Variants of an antibody Fv against a Pseudomonas winged helix-turn-helix domain-containing protein

Target sequence: MTRHSSTEQDRKMSEALRNGPVSTIEAAKNLDIVQPPNTIRRLRKKGHEIRTYWTHQSTEPGRPPHRVAKYILMREAS

Starting Fv, with VH and VL each numbered sequentially: VH: QVQLVQSGAEVKKPGASVKVSCKASGYTSTDGFYNWMRQAPGQGLEWMGWILVEAGIMKYADKFQGRVTFTLDTSISTAYMELSRLRSDDTAVYYCARSYDDTLILYYWGQGTLVTVSS VL: DVVMTQSPLSLPVTLGQPASISCRSSQSLVGFKGDILLHWYLQKPGQSPQLLIYKVSNRASGVPDRFSGSGSGTDFTLKISRVEAEDVGVYYCMQTIRMIITFGQGTKLEIK

Computed backbone of the complex, before any changes:
């Protein structure tokens, strides 16, 4: 289900990434990004240098943490 | 309780390189960042960059880009900072500090390492 | 780059009196997650810096109640309600927005 255009999702994700690492959970929950990996692929195609790393994060109270992808912007596209 | 112990003072000539170590003890986390700062005599604190422990990803402050390299040896809980092509205005106390997330709050600081660059 | 400006740079204080240090940023320090990323450190003579206050107003472990922080967006204040001899040193504000660290110039607090 898409709530925003891909242009708007790309804008929101790039703005958030300028401010720090963003997890797939944070992108979906806080930025209303439907499929964060697709947004990252588009930003990479535009020339942004974005690295993916894995961390542990709790998604629900009372549940053990699980592996979550995080994205970190290393260099903006020119 | 986390302790950061840095390597000893160094005296270098212009054009040389220096490598400062920062050994952590008393923690088991593989999360977070080592940050590096320096402080020239009588001056304020200056951030040099960070290295993300989980993935070895680095960010260098623009001023040091091209002259500084951060590395990790996770088997001995040690971070390293190497500064190359030293000049006299690189004379400073160099600090490592530990943060645990992207807020970069520097909870624990090493004791500092004096690097003197003189001809 | 975010510029951090502290005032005053030199702060002589009578023992037992209040002290106030101002820190101003050239940009908002509200992070994308809503936290305000302004922190305070004290460097006592001959020592490494130590964390006093994080995220504007949260005292670090072991920091006495006489220290308090306040502020919003771009304007921040560290207050010491009653200065003690052990409070001597250089105070730095520090911002961490966009995962880049900038320190203020430092405020040297002295007992007069």
């Amino acid at each position: 289900m898409t709530r925003h255009s891909s242009t708007e999702q790309d804008r929101k994700m790039s703005e958030a990434l300028r401010n720090g690492p963003v997890s797939t959970i944070e992108a979906a929950k806080n930025l209303d990004i439907v499929q964060p990996p697709n947004t990252i692929r588009r930003l990479r195609k535009k020339g942004h240098e974005i690295r993916t790393y894995w961390t542990h994060q709790s998604t629900e109270p009372g549940r053990p943490p699980h592996r979550v992808a995080k994205y970190i912007l290393m260099r903006e596209a020119s | 309780q986390v302790q950061l112990v840095q390597s000893g003072a160094e005296v270098k000539k212009p054009g040389a390189s220096v490598k400062v170590s920062c050994k952590a003890s008393g923690y088991t986390s593989t999360d977070g960042f080592y940050n590096w700062m320096r402080q020239a005599p009588g001056q304020g604190l200056e951030w040099m960059g960070w290295i993300l422990v989980e993935a070895g990803i680095m960010k260098y402050a623009d001023k040091f880009q091209g002259r500084v390299t951060f590395t990790l040896d996770t088997s001995i809980s040690t971070a390293y900072m190497e500064l190359s092509r030293l000049r006299s205005d690189d004379t400073a106390v160099y600090y490592c500090a530990r943060s645990y997330d992207d807020t970069l709050i520097l909870y624990y600081w090493g004791q500092g390492t004096l690097v003197t660059v003189s001809s | 780059d975010v510029v951090m400006t502290q005032s005053p740079l030199s702060l002589p204080v009578t023992l037992g009196q209040p002290a106030s240090i101002s820190c101003r940023s050239s940009q908002s320090l509200v992070g994308f997650k809503g936290d305000i990323l302004l922190h305070w450190y004290l460097q006592k003579p001959g020592q490494s810096p130590q964390l006093l206050i994080y995220k504007v107003s949260n005292r670090a472990s072991g920091v006495p109640d006489r220290f308090s922080g306040s502020g919003s967006g771009t304007d921040f204040t560290l207050k010491i309600s009653r200065v003690e001899a052990e409070d001597v040193g250089v105070y730095y504000c520090m911002q961490t927005i966009r995962m880049i660290i900038t320190f203020g110039q430092g405020t040297k607090l002295e007992i007069k």

Every structure and binding effect described here was computed rather than measured, so read each as a prediction.

Mutant 1. The predicted affinity class for VH Asp102Tyr was essentially unaltered. In the starting design, which served as the first parent sequence, this CDR-H3 aspartate rested against Pro21 in a target loop. The tyrosine could not be placed reliably, so the contacts did not explain why a large, uncharged ring was tolerated. Asp102 stayed.

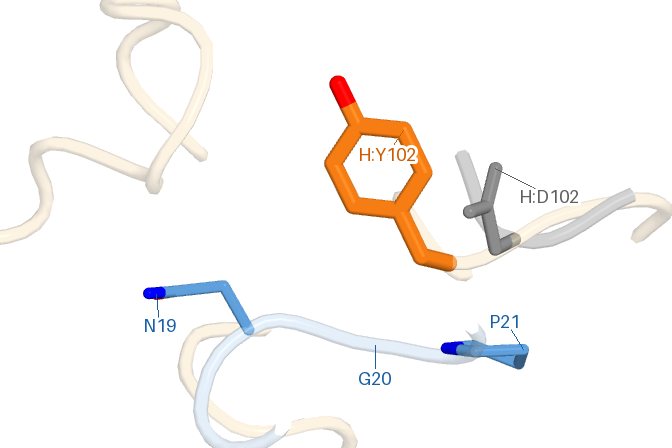
VH Asp102Tyr, with the old side chain in gray, the new one in orange, and target Asn19, Gly20 and Pro21 in blue. Here and below, any dashes link polar atoms that lie close in one sampled model; the text follows the consensus of the predictions, so the two can differ.

Mutant 2. For the VH Ser99Thr variant, the predicted strength of binding grew. Neither residue at this CDR-H3 position kept a steady contact with the target. Elsewhere, VH Asp31 gained a hydrogen bond to target Thr55, and VH Asp102 formed a salt bridge with target Lys70, while VH Glu54 lost its hydrogen bond to Thr55 and VL Phe32 left target Asn19. Threonine's extra methyl group may have acted indirectly, by adjusting the loop's shape. This mutant became the parent sequence.

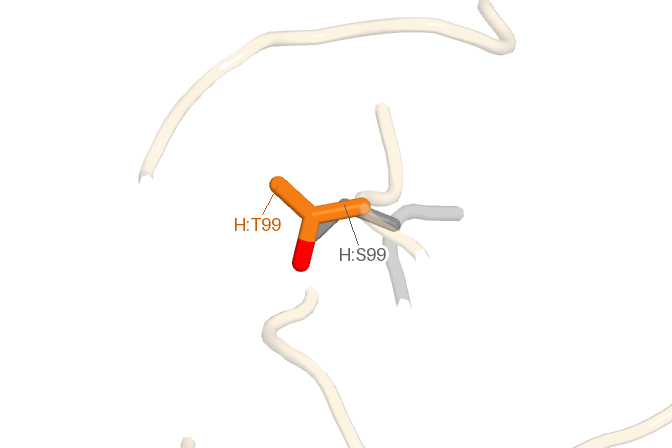
VH Ser99Thr, with no target residue near enough to draw.

Mutant 3. I'd call VH Leu52Phe with VH Ile57Leu a predicted loser for binding the target. Both CDR-H2 positions faced the target's strands. Phe52 still met target Tyr53, but Leu57 kept only Arg51 and Met74, giving up isoleucine's contact with Tyr53. VH Ala55 also lost touch with that tyrosine. Both replacements were hydrophobic, which suggested a problem of shape, though this mutant could not separate their effects. Neither was kept.

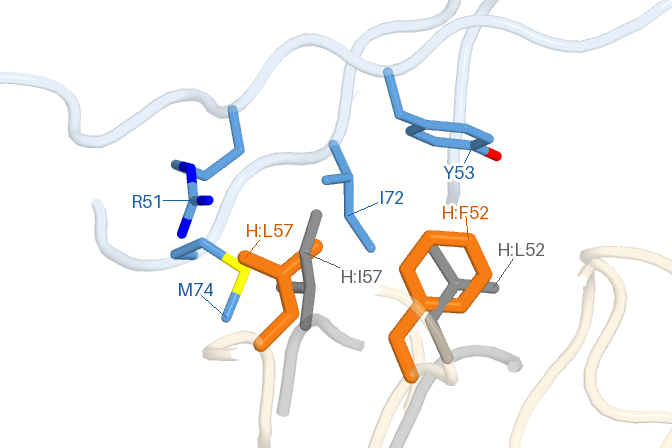
VH Leu52Phe and VH Ile57Leu with target Arg51, Tyr53, Ile72 and Met74.

Mutant 4. VL Gly31His left the predicted affinity class about where it was. Glycine in CDR-L1 had only grazed target Asn19, a helix residue, whereas histidine lay against it. The hydrogen bond to target Thr55 also passed from VH Asp31 back to VH Glu54. Fuller contact with Asn19 brought no evident net benefit, and the parent sequence stood.

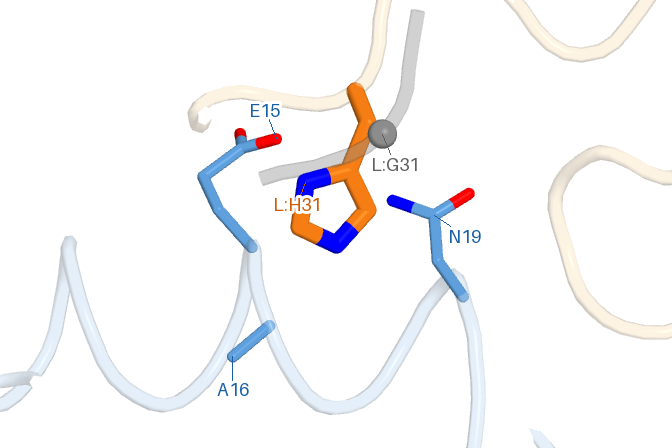
VL Gly31His beside target Glu15, Ala16 and Asn19.

Mutant 5. For the variant combining VH Glu54Pro and VL Phe32Ser, the modeled strength of binding persisted. In CDR-H2, proline gave up the glutamate's contact with target Tyr53. In CDR-L1, serine touched target Glu15, where phenylalanine had covered Ala16 and Leu31. Removing an aromatic ring from nonpolar neighbors often carries a cost, so either these contacts mattered little or the edits offset each other. The pair was not carried forward.

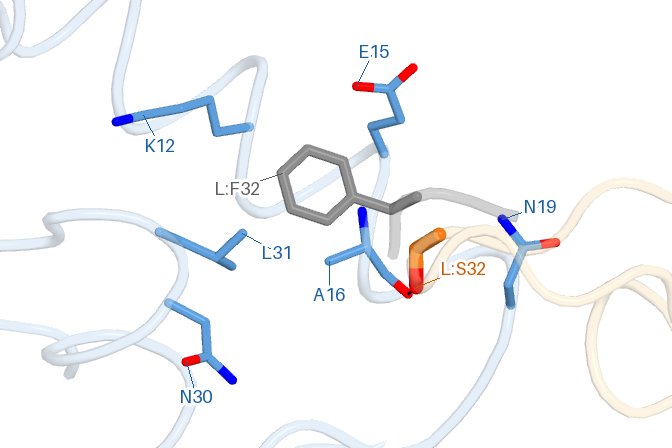
VL Phe32Ser among target Lys12, Glu15, Ala16, Asn19, Asn30 and Leu31.

Mutant 6. I'd call VL Asp35Asn neutral for predicted binding to the target. The edit removed a negative charge from a CDR-L1 position that had no lasting target contact before or after. VH Asp31 gained a hydrogen bond to the backbone of target His56, VL Phe32 reached target Asn30, and VL Met99 traded target Gly20 for Ile72, while VH Ala55 left target Tyr53. These shifts apparently balanced out, and Asp35 remained.

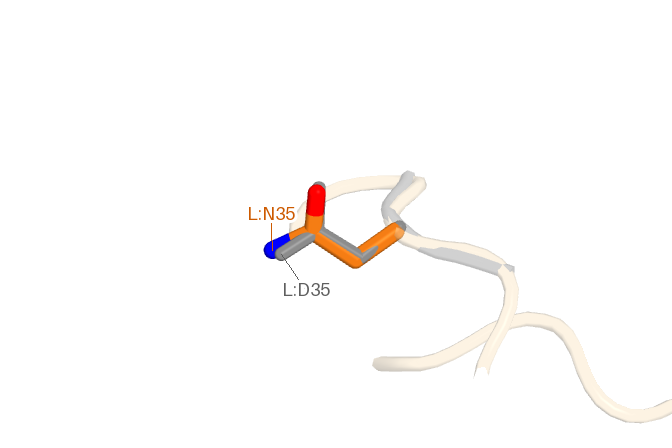
VL Asp35Asn, with the old binder laid onto the new pose and no target residue close enough to show.

Mutant 7. The predicted affinity class for VH Ile57Val with VL Phe32Ile was compromised. Valine, a carbon shorter than isoleucine, held target Arg51 and Met74 but no longer reached Tyr53. VL Ile32 retained target Ala16 and lost Leu31, and VH Asp102 came away from target Pro21. Smaller side chains plausibly thinned the packing at both sites, although neither edit could be blamed alone. The parent sequence was retained.

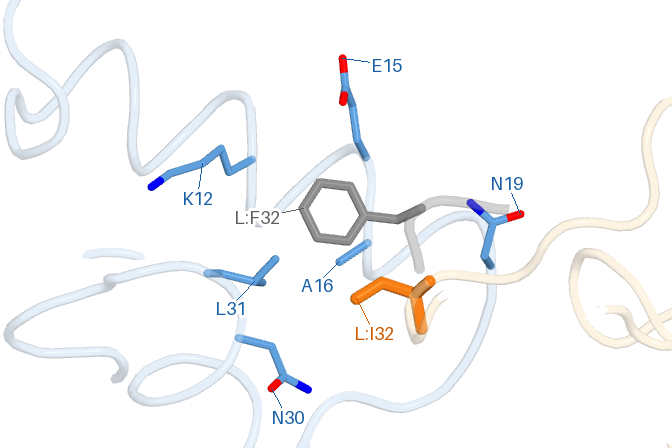
VL Phe32Ile with target Lys12, Glu15, Ala16, Asn19, Asn30 and Leu31.

Mutant 8. For the VH Leu52Tyr variant, the computed strength of binding shrank. Tyrosine lay against target Tyr53 as leucine had, and new contacts appeared between VH Lys59 and target Met74 and between VL Met99 and target Ile72. The contacts therefore did not account for the decline. One possibility was that a broad, rigid ring fitted this spot less comfortably than leucine. The edit was dropped.

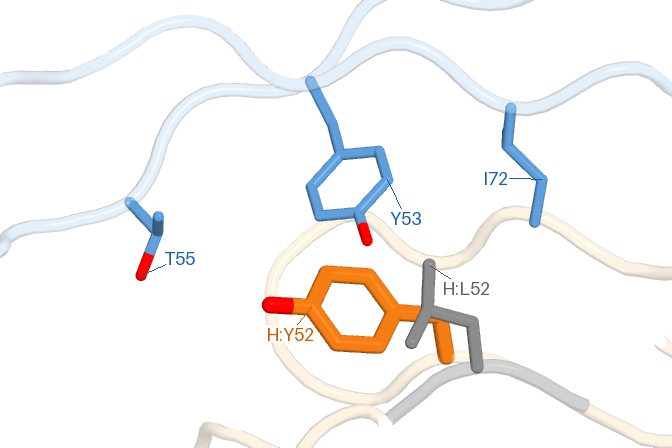
VH Leu52Tyr near target Tyr53, Thr55 and Ile72.

Mutant 9. I'd call VH Glu54Gly neutral for modeled binding. Glycine lost the glutamate's contact with target Tyr53, and neighboring VH Ala55 also parted from that ring, while VH Asp31 settled against target Thr55. Together with the proline in mutant 5, this suggested that the Glu54 side chain contributed little in this background. The parent sequence did not change.

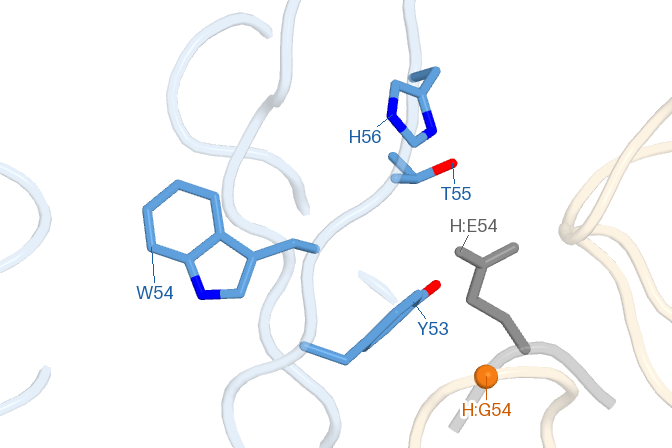
VH Glu54Gly alongside target Tyr53, Trp54, Thr55 and His56.

Mutant 10. With VH Glu54Tyr and VH Ile57Val together, the expected affinity class was compromised. Tyr54 found no stable partner, and Val57 touched target Arg51, Ile72 and Met74, so both positions had let go of target Tyr53. VH Asp31 exchanged its hydrogen bond to target Thr55 for a salt bridge with Lys70, and VH Phe33 met target Pro21. Because position 54 had tolerated other residues and mutant 7 also carried Val57, valine was the likelier cause, though it was not tested alone. Both edits were set aside.

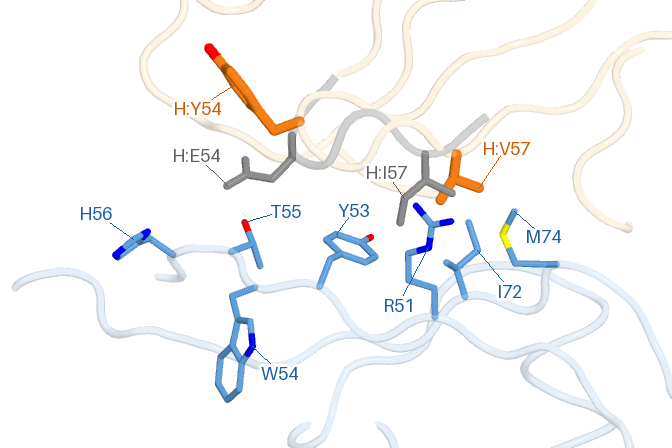
VH Glu54Tyr and VH Ile57Val with target residues including Arg51, Tyr53, Thr55, Ile72 and Met74.

Mutant 11. For VH Leu52Phe on its own, the predicted strength of binding shrank. Phenylalanine preserved leucine's contact with target Tyr53, so no lost contact explained the result. It echoed mutant 8, however, pointing to aromatic bulk rather than the tyrosine hydroxyl as the probable difficulty. It also showed that this edit could have sufficed for the decline in mutant 3. Leu52 stayed.

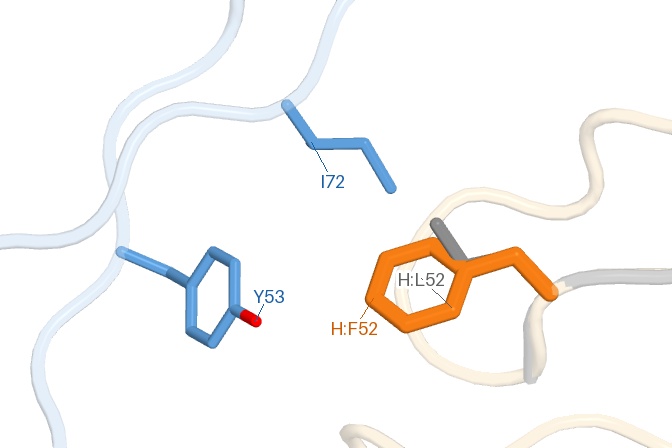
VH Leu52Phe near target Tyr53 and Ile72, with the old binder laid onto the new pose.

Mutant 12. I'd call VH Ile57Gln a loser by a wide margin for predicted binding. Isoleucine had nestled against target Arg51, Tyr53 and Met74, whereas the glutamine mutant gave no trustworthy arrangement to inspect. An arginine's carbon stem, a tyrosine ring and a methionine offer a largely nonpolar surface, where a polar amide would probably shed water without adequate hydrogen bonds in return. The parent sequence kept Ile57.

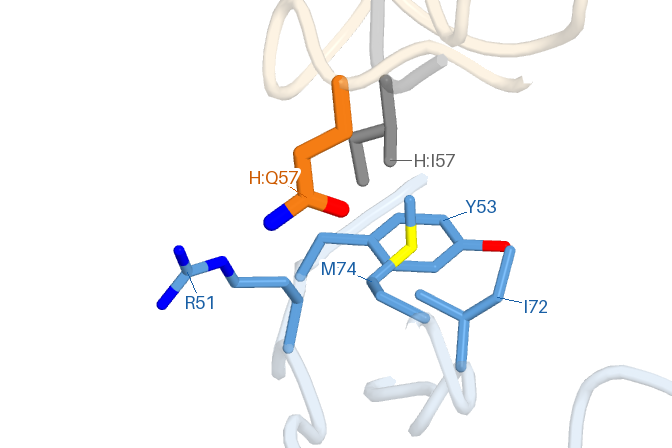
VH Ile57Gln with target Arg51, Tyr53, Ile72 and Met74.

Mutant 13. The predicted affinity class for VH Asp31Glu with VL Gly31Ser improved. In CDR-H1, the longer glutamate lost aspartate's hydrogen bond to target Thr55 and had no regular partner, but VH Glu54 took over that bond. In CDR-L1, serine sat against target Asn19, which glycine had merely brushed. Next to it, VL Phe32 gained contact with target Lys12 and used its own backbone to hydrogen-bond to Asn19. Closer seating of CDR-L1 on the helix may have helped, but neither edit was isolated. Both entered the parent sequence.

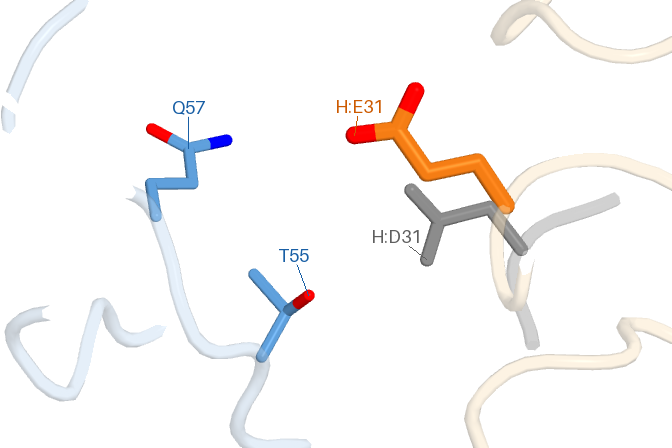
VH Asp31Glu near target Thr55 and Gln57.

Mutant 14. For the VH Asp102Ser variant, the modeled strength of binding shrank. Aspartate had touched target Pro21 and paired with Lys70, despite lying near the like-charged target Glu26. Serine instead hydrogen-bonded to the backbone of target Asn19, while VL Ser31 slipped off Asn19 and VL Phe32 off target Lys12. The lost salt bridge and packing seemingly outweighed any relief of repulsion. Tyrosine may have been tolerated in mutant 1 because that background had no such bridge to lose. Asp102 was retained.

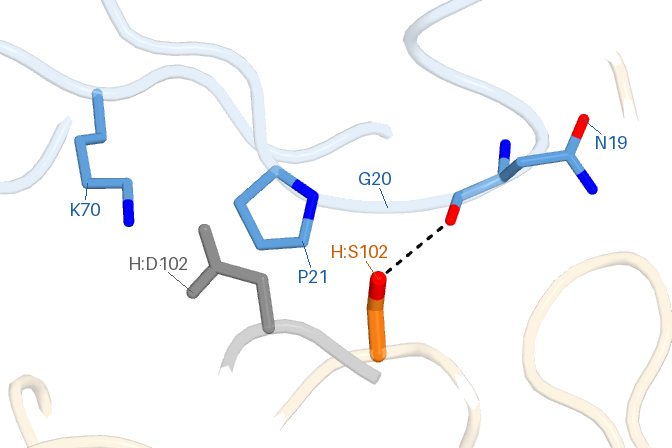
VH Asp102Ser beside target Asn19, Gly20, Pro21 and Lys70.

Mutant 15. I'd call VH Tyr100Lys a predicted winner for binding the target. Neither tyrosine nor lysine at this CDR-H3 position engaged the target consistently, so the contacts left the gain unexplained. A flexible, positive side chain might have altered the shape or charge balance of a loop containing acidic residues, but that remained conjecture. The edit joined the parent sequence.

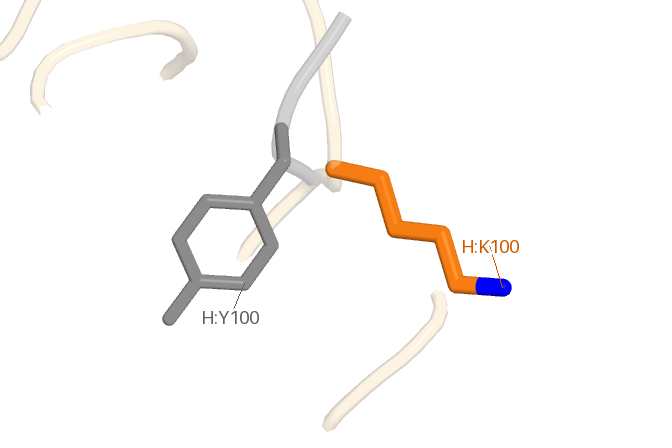
VH Tyr100Lys, with no target residue within drawing range.

Mutant 16. The computed affinity class for VL Met99Glu was compromised. Methionine in CDR-L3 had stretched across target Asn19, Gly20 and Pro21, and glutamate kept Asn19 and Gly20 but lost the proline. A charged carboxylate was probably a poor substitute for methionine's nonpolar tip beside that ring. The edit was not carried forward.

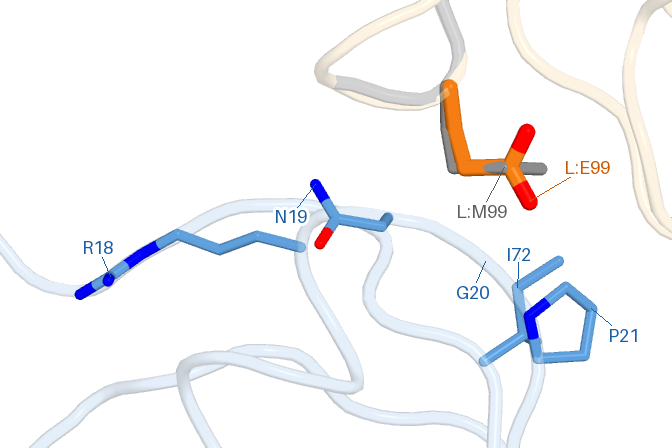
VL Met99Glu with target Arg18, Asn19, Gly20, Pro21 and Ile72.

The best design overall was mutant 15, which carried VH Asp31Glu, VH Ser99Thr, VH Tyr100Lys and VL Gly31Ser. Its predicted binding was far better than that of the starting design, and its interface was modeled with confidence.

Final sequence: VH: QVQLVQSGAEVKKPGASVKVSCKASGYTSTEGFYNWMRQAPGQGLEWMGWILVEAGIMKYADKFQGRVTFTLDTSISTAYMELSRLRSDDTAVYYCARTKDDTLILYYWGQGTLVTVSS VL: DVVMTQSPLSLPVTLGQPASISCRSSQSLVSFKGDILLHWYLQKPGQSPQLLIYKVSNRASGVPDRFSGSGSGTDFTLKISRVEAEDVGVYYCMQTIRMIITFGQGTKLEIK

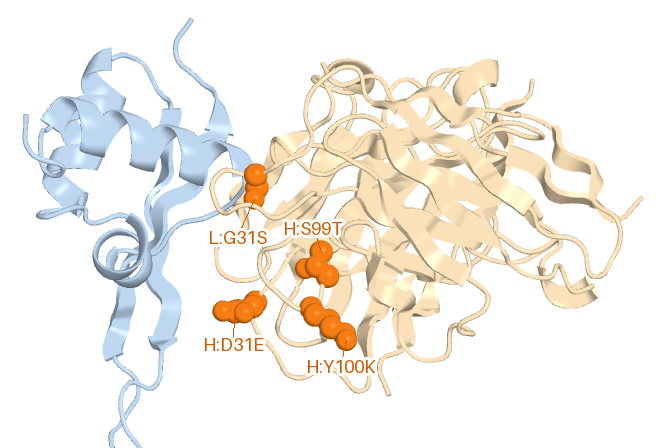
The whole final complex, with the target in pale blue, the binder in pale orange and the side chains that differ from the start as orange spheres.

On this target's strands, the predictions favored a closely fitted hydrophobic surface, supplied mainly by CDR-H2. VH Ile57 covered target Arg51, Tyr53 and Met74, and VH Leu52 and Ala55 also met Tyr53. Isoleucine was preferred at VH 57 and leucine at VH 52. VH Glu54 hydrogen-bonded to target Thr55, though it had been replaceable in an earlier background. VH Phe33 and Trp50 lay against target Ile72, and VH Lys59 bonded to the backbone of target Met74, but these positions were never varied.

Around the target's helix and adjoining loop, the predictions favored an acidic side chain at VH 102 to pair with target Lys70, and a long nonpolar one at VL 99 to cover target Pro21. Target Asn19 made hydrogen bonds with the backbones of VL Phe32 and Ile97, with the small VL Ser31 alongside. The Phe32 ring lay on the helix, although its necessity was not established. Threonine at VH 99 and lysine at VH 100 were favored without steady target contacts of their own.

The predictions argued against aromatic rings at VH 52, serine in place of the salt-bridging VH Asp102, a negative charge at VL 99 and, most strongly, polar glutamine at VH 57. Valine and leucine at VH 57 also warranted caution, though they appeared only alongside other edits.